A nanobody against a bacterial uracil-DNA glycosylase-like domain

A glutamate on a target helix, met by two tyrosines and an arginine of the binder, is the landmark of this site. The target is a bacterial uracil-DNA glycosylase-like domain-containing protein, and the binder is a nanobody, numbered sequentially along its chain. Nothing here is measured: all structures and binding effects are computational predictions.

Target sequence: MFEDIPKSLGNMKVREERHRLLEMPHIAPLTSFVHALREEMGSDYAIPYFDPLDGGIVAPMLFLLEAPGPKAVASGFISRNNPDETAKNTFLLTKEAGIDRKSTVLWNVVPWYIGSGSKIRPATIQDIKPALDSLRLLLSMLTKLQSIVLVGCKAALVESDVRRMHPAIKVFKISHPSPLFVNRLPGNREKLLEEIKRVAHAEIQL

Starting nanobody: QVQLVESGGGLVQAEGSLRLSCLVSGDILDIYILGWYRQAPGKQREFVARITSADVSSYADSVRGRFTISKDNSKKTLYLQMGSLQPEDTAVYYCRLYSGKDYWGQGTQVTVSS

Predicted structure:
Amino acid sequence: MFEDIPKSLGNMKVREERHRLLEMPHIAPLTSFVHALREEMGSDYAIPYFDPLDGGIVAPMLFLLEAPGPKAVASGFISRNNPDETAKNTFLLTKEAGIDRKSTVLWNVVPWYIGSGSKIRPATIQDIKPALDSLRLLLSMLTKLQSIVLVGCKAALVESDVRRMHPAIKVFKISHPSPLFVNRLPGNREKLLEEIKRVAHAEIQL
Amino acid sequence: QVQLVESGGGLVQAEGSLRLSCLVSGDILDIYILGWYRQAPGKQREFVARITSADVSSYADSVRGRFTISKDNSKKTLYLQMGSLQPEDTAVYYCRLYSGKDYWGQGTQVTVSS
């Protein structure tokens, strides 16, 4: 099926097929991580799964965004295939930069939805601080990880915490793939593409 | 098949100590999470502590500094060392495994008297 294209998780059949992959070896420990976090936080927290089409526990690169959007909550996955423009830009720009999605895992600094209904709000320090414990645990499970890419200004707030949690890790900061940034000024898309290419080149220099 | 068997519960006086054990049998993934949860009468089950296969641990705020989670890989056993126990710690304590598929133990009663 056409599951590895922009916005494909808007289709219920694609979501069902993606759901059947949650126990594949590369993703199963992360699926379990999500179950643990859901049970710790309680039913008031919406926490989507990691995307089985990405690299899971064998990925060398972790892209950290701010928090799940409404489309990620609706699809059930933190995915570059979600039916929103930020996911589409992430899909296109990482592909244009030559990054194999199997070399990546996508996640959020705050793993749970922080909005009301369909309206997300920006993460605050009060959201990020309790979420740092889950990030510390996640990083201990990503045993092949070589770099963390902090995506956007809210994710960048955790740089010092990430370096403390994993002193040897390479840390990059890139602009956010939201259409609010990408379309705001001419050349922003190209700037973001070049930022992502620098991440790709640093991984190759290993 | 995976099985989790808790032991070490019982009656203890306030400010006392108790050590819970959970024996893990069966084939599990190399990357996993083990944890302790508890449920007091009339309350919802709540998180107590967890530890990853890489020995990274975290705790609920209510037990931080008093409880220590650990594991012994050679014995396939998870531990919870509980210190400075209070009557509010009275609950059934459950072992939890997240290893691709997720499992619960049957629980062990801890009762803290004043």

That glutamate is Glu39. The site is mostly helical and joins two stretches of the target, around residues 28–40 and 133–143. The nanobody's CDR3 loop meets the first, CDR2 mainly the second, and CDR1 reaches both.

Carrying p.Ile33Leu, p.Ser53Met and p.Ser99Ala, the complex appears far less stable than with the starting design. Ile33 rests against the target's Phe33 and Met141, whereas leucine only grazes Ala36. Residue 53 has no lasting contact either way, and residue 99 loses a faint one with target Ser32. The binder shifts, gaining a hydrogen bond from Tyr37 to Glu39 but pulling Leu29 and Ile31 off target Pro29. Lost hydrophobic packing probably accounts for the decline.

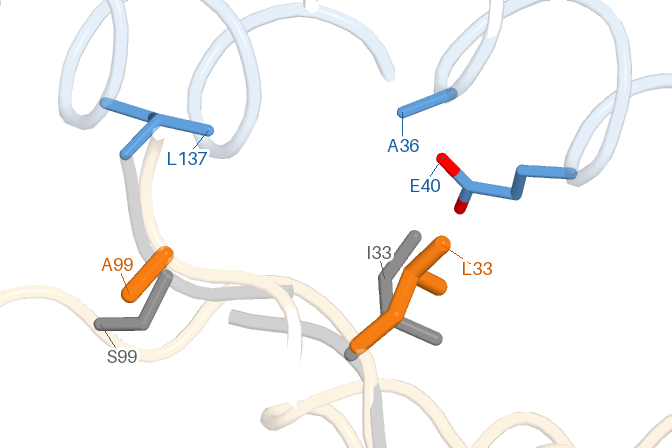
p.Ile33Leu and p.Ser99Ala, with the old binder laid onto the new pose (old side chains gray, new ones orange), near target Ala36, Glu40 and Leu137 in blue. Here and below, any dashes link polar atoms that lie close in one sampled model; some don't hold up in repeat predictions, and the text doesn't count them.

With p.Ala54Ser, p.Val56Gly and p.Ser99Thr, predicted affinity falls steeply, and the binder has no reliable placement. Ala54 had lain against target Ser140, and Val56 against Arg136, Leu137 and Ser140. Glycine removes that valine's side chain, a plausible cause, although the three substitutions cannot be separated.

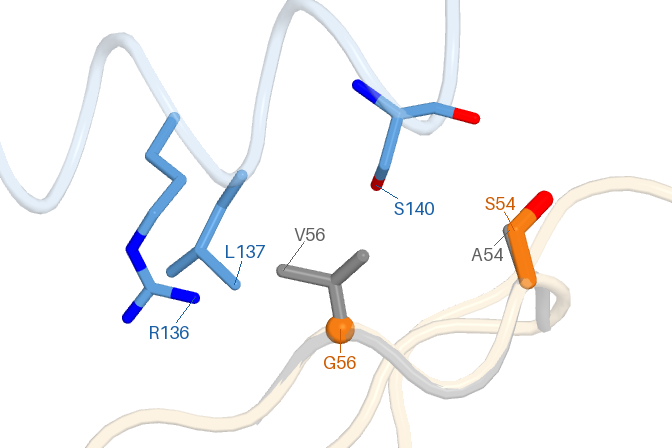
p.Val56Gly and p.Ala54Ser laid onto the earlier pose, near target Arg136, Leu137 and Ser140.

Consider p.Asp102Pro in CDR3. Relative to the best design so far, predicted affinity is lowered. The aspartate hydrogen-bonds to target Ser32 and His35. Proline's side chain cannot form such bonds and finds no stable contact instead, which likely explains the cost.

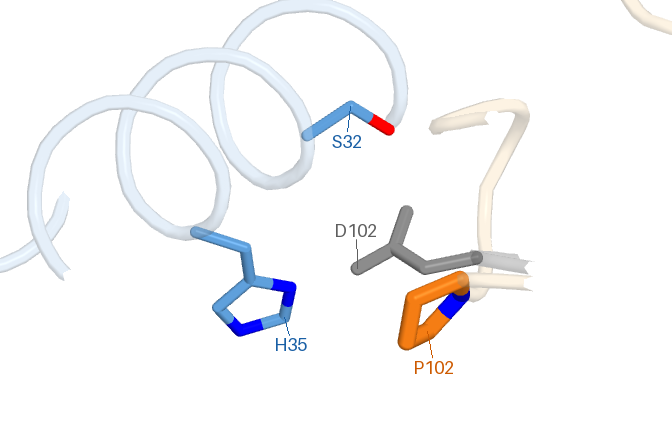
p.Asp102Pro near target Ser32 and His35.

In the model, p.Leu29Ser seems to strongly disfavor complex formation. Leu29 of CDR1 leans on the ring of target Pro29, and with a small polar serine there the binding mode becomes uncertain. This nonpolar contact appears to matter in the starting design.

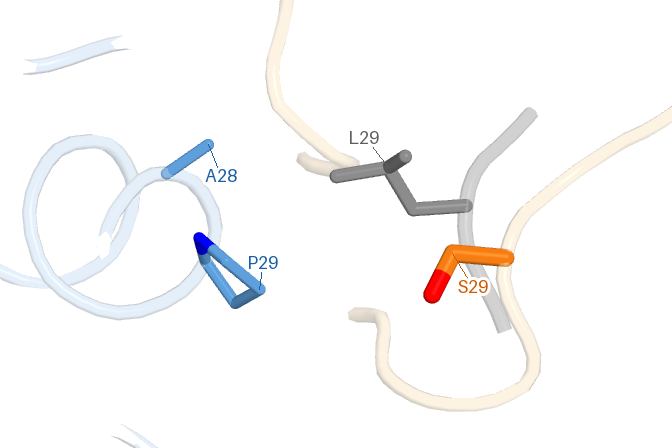
p.Leu29Ser near target Ala28 and Pro29.

The complex carrying p.Ser57Asp and p.Tyr98Pro looks much less stable, with no trustworthy pose. Ser57 had bonded to target Arg136 through the backbone. Tyr98 had stretched along target Ser32, His35, Ala36 and Glu39, hydrogen-bonding to the glutamate. Proline offers neither that broad ring nor its hydroxyl, though the aspartate may share the blame.

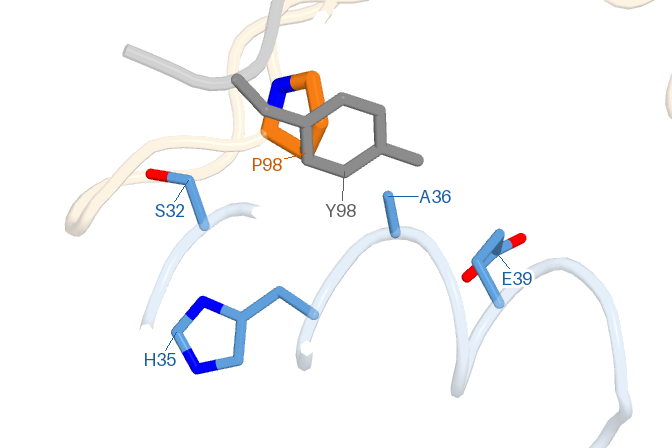
p.Tyr98Pro near target Ser32, His35, Ala36 and Glu39.

In silico, the mutant with p.Leu29Ser, p.Ala54Gln and p.Lys101Gly declines sharply in affinity. It again gives up the leucine on Pro29, enlarges the alanine beside Ser140, and removes a lysine that brushes target Glu23 and Ser32. The model cannot place it securely, so its new contacts are unknown.

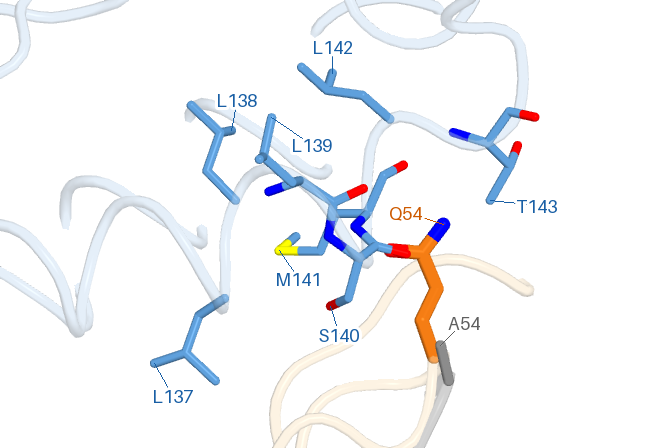
p.Ala54Gln laid onto the earlier pose, near target residues Leu137 to Thr143.

Take p.Tyr98Ile alone. Predicted affinity is greatly lowered, and no convincing pose emerges. Isoleucine is hydrophobic, but it lacks tyrosine's flat face for the target helix and its hydroxyl for Glu39. Hydrophobicity by itself seems insufficient here.

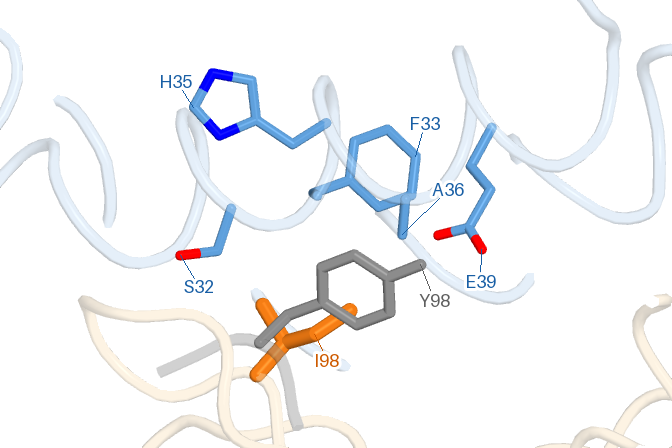
p.Tyr98Ile near target Ser32, Phe33, His35, Ala36 and Glu39.

Together, p.Arg50Gln, p.Ser57Ala and p.Arg96Ser are predicted to weigh heavily against complex formation, leaving the pose unresolved. Arg50 had formed a salt bridge with target Glu40, and Arg96 another with Glu39. Neutralizing both partners of this acidic pair is a likelier cause than the change at 57, whose bond uses the backbone, but none is tested alone.

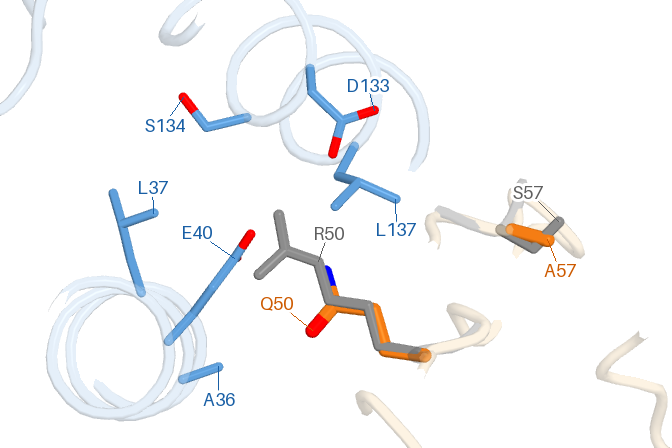
p.Arg50Gln and p.Ser57Ala laid onto the earlier pose, near target Glu40, Asp133 and Leu137.

Carrying p.Leu29Ser, p.Ala54Gln and p.Ser99Ala, the complex appears more stable than with the best design so far. Ser29 only skims target Pro29, and residue 99 still just brushes Ser32. The longer Gln54 keeps the contact with Ser140 and extends to Thr143 in a target loop. That reach may help, yet the same substitutions at 29 and 54 fared badly alongside p.Lys101Gly, so the combination seems to matter. All three are carried forward.

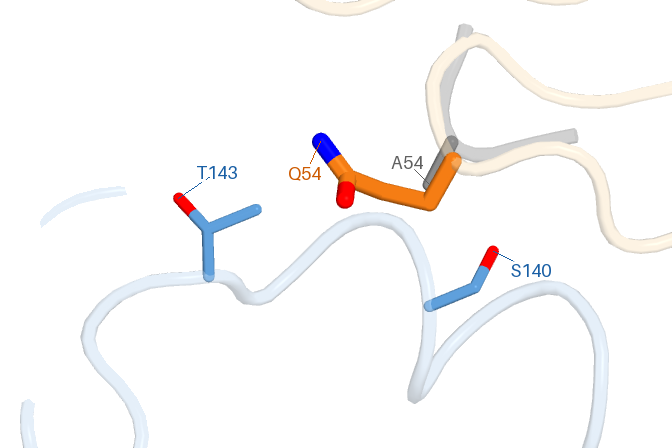
p.Ala54Gln near target Ser140 and Thr143.

Adding p.Ile33Leu and p.Asp102Pro reduces computed affinity. Leu33 holds target Phe33 and Met141 and adds Ser32. The binder's Tyr32 settles on Ala28 and Pro29 and its Arg50 on Ala36, while its Ile31 leaves Pro29, Ile57 and Met141. Pro102 again forfeits the hydrogen bonds to Ser32 and His35, consistent with its cost alone.

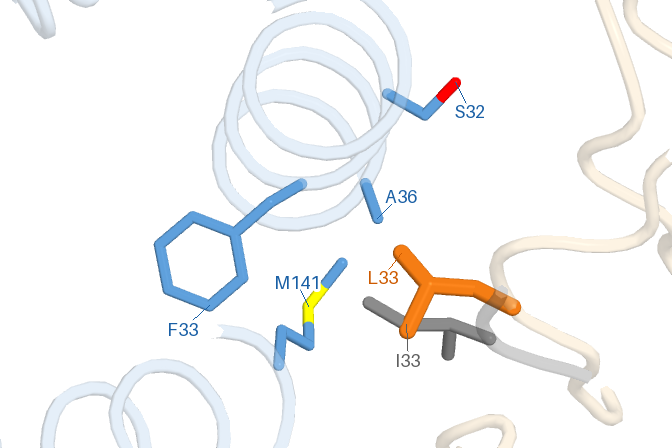
p.Ile33Leu near target Ser32, Phe33, Ala36 and Met141.

Now consider p.Ile31Glu, p.Tyr98Trp and p.Asp102Thr. Expected affinity is far lower, and the binder's position is in doubt. A charge replaces the isoleucine lying on nonpolar Pro29, Ile57 and Met141. Tryptophan lacks the hydroxyl offered to Glu39, and threonine lacks the carboxylate offered to Ser32 and His35. Any of these could contribute.

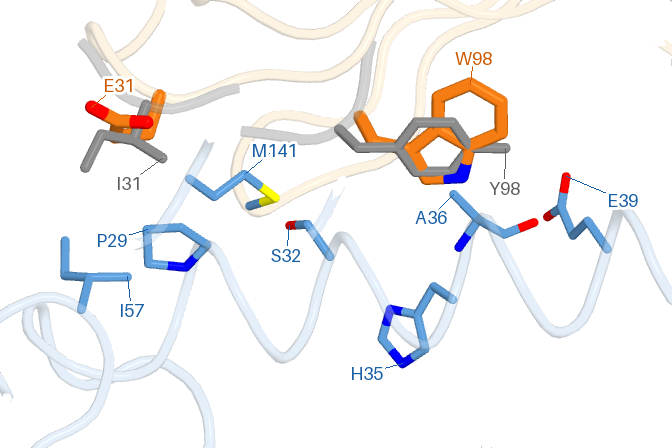
p.Tyr98Trp and p.Ile31Glu near target Pro29, His35, Glu39, Ile57 and Met141.

Relative to the best design so far, p.Asp30Ser with p.Ile33Leu seems to strongly disfavor the modelled complex. Residue 30 has no regular target contact in either form, and leucine keeps isoleucine's partners, Phe33 and Met141. The losses lie in CDR3, where Tyr98 stops packing against Glu39 and Asp102 loses both hydrogen bonds. Local contacts do not explain this distant effect.

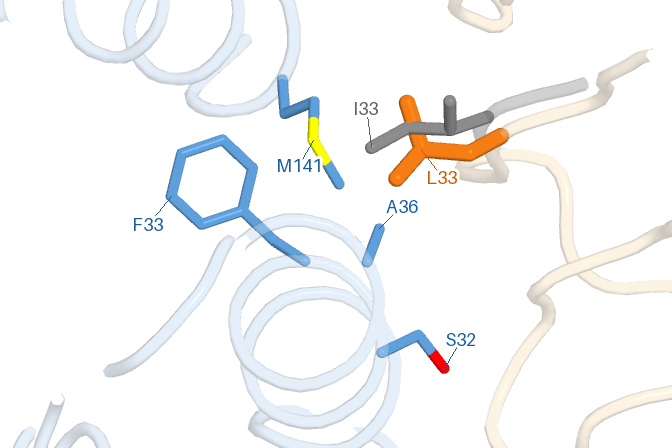
p.Ile33Leu near target Ser32, Phe33, Ala36 and Met141.

With p.Ile33Leu and p.Ser53Met, the complex appears more stable, and both substitutions are kept. Leu33 stays on Phe33 and Met141, while residue 53 still has no persistent partner. Binder Ile31 withdraws as Tyr32 comes to lie on target Ala28, Pro29 and Ser32, where an aromatic ring suits the small residues. A similar exchange accompanied p.Asp102Pro in a weaker mutant, so it guarantees no gain. These two substitutions also fared poorly with p.Ser99Ala before Ser29 and Gln54 were present, a lesson in how much background matters.

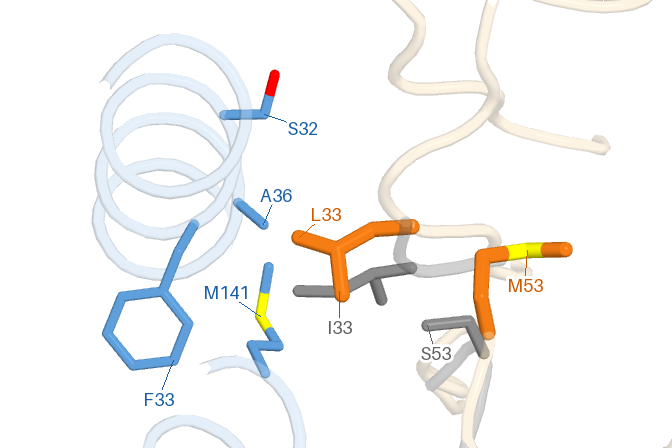
p.Ile33Leu and p.Ser53Met, with target Ser32, Phe33, Ala36 and Met141.

In silico, affinity drops markedly for p.Gln54Leu with p.Ser58Gly, and no dependable pose remains. Gln54 had rested on polar Ser140 and Thr143, which may suit leucine less well. Ser58 had nestled against target Asp133 and Leu137, and glycine removes its side chain while adding flexibility to CDR2.

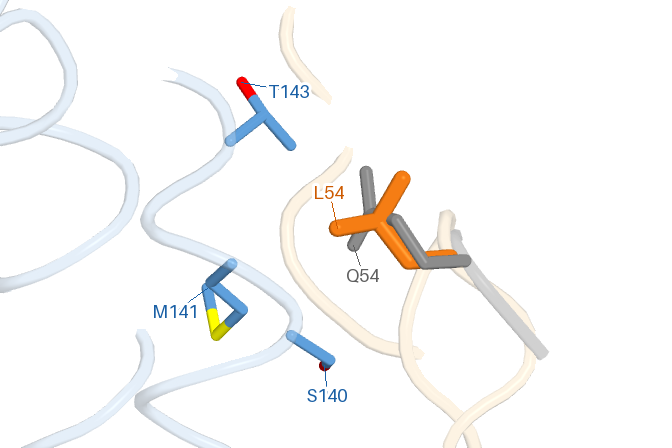
p.Gln54Leu laid onto the earlier pose, near target Ser140, Met141 and Thr143.

Consider p.Tyr32Lys, p.Leu33Gly and p.Ser58Leu. Predicted affinity is much reduced, and the arrangement of the complex is unclear. The ring over target Pro29 becomes a charged chain, the leucine on Phe33 and Met141 disappears, and a bulky nonpolar group replaces the serine beside Asp133. Each is a plausible liability.

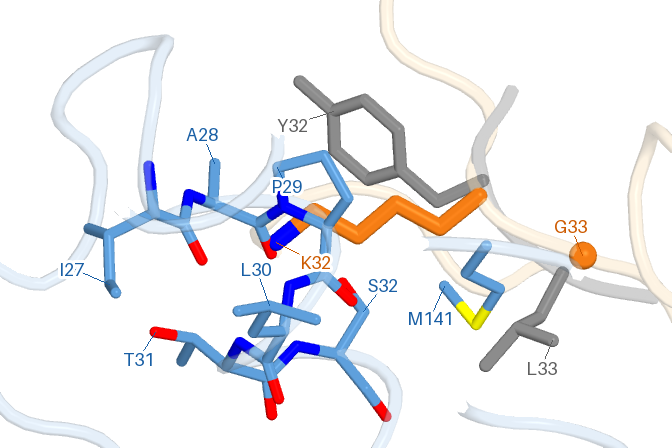
p.Tyr32Lys and p.Leu33Gly laid onto the earlier pose, near target Ala28, Pro29, Ser32 and Met141.

Relative to the best design so far, p.Lys101Gly is predicted to favor complex formation, and it is retained. Neither lysine nor glycine holds a target contact in this background, so contacts do not explain the gain. Glycine may let CDR3 relax, although it also belonged to an earlier mutant that fared badly.

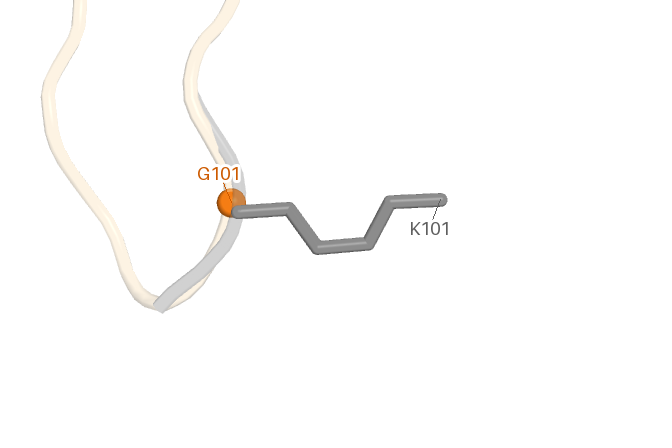
p.Lys101Gly, with no target residue close enough to be drawn.

This mutant is the best overall, with a confidently modelled interface and far better predicted binding than the start. It carries p.Leu29Ser, p.Ile33Leu, p.Ser53Met, p.Ala54Gln, p.Ser99Ala and p.Lys101Gly.

Final nanobody: QVQLVESGGGLVQAEGSLRLSCLVSGDISDIYLLGWYRQAPGKQREFVARITMQDVSSYADSVRGRFTISKDNSKKTLYLQMGSLQPEDTAVYYCRLYAGGDYWGQGTQVTVSS

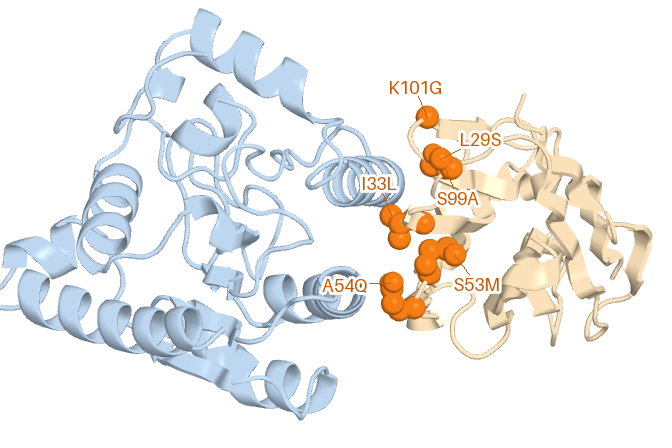
The whole final complex, with the target pale blue, the binder pale orange and the changed side chains as orange spheres.

The predictions favor a binder that answers the target's Glu39 and Glu40 with arginines at 96 and 50, supported by framework Tyr37 and Phe47. Tyr98 supplies a ring for the helix and a hydroxyl for Glu39. The nonpolar patches suit an aromatic residue at 32, over Pro29, and an aliphatic one at 33, against Phe33 and Met141. Along the second stretch, Thr52 and Val56 cover Leu137 and Ser140, Gln54 reaches Thr143, and Ser57 bonds to Arg136 through the backbone. Small Ser58 sits by Asp133, which also forms a salt bridge with the binder's Arg64.

The predictions argue against replacing Tyr98, and against proline at 102, even though Asp102's hydrogen bonds are absent from the final model. On evidence from combined substitutions only, they also discourage neutralizing Arg50 and Arg96, putting charges on the nonpolar patches, and cutting residue 33, 56 or 58 down to glycine. Substitutions at 29, 33, 53, 54, 99 and 101 appear in both stronger and weaker mutants, so they are best judged in the design that will carry them.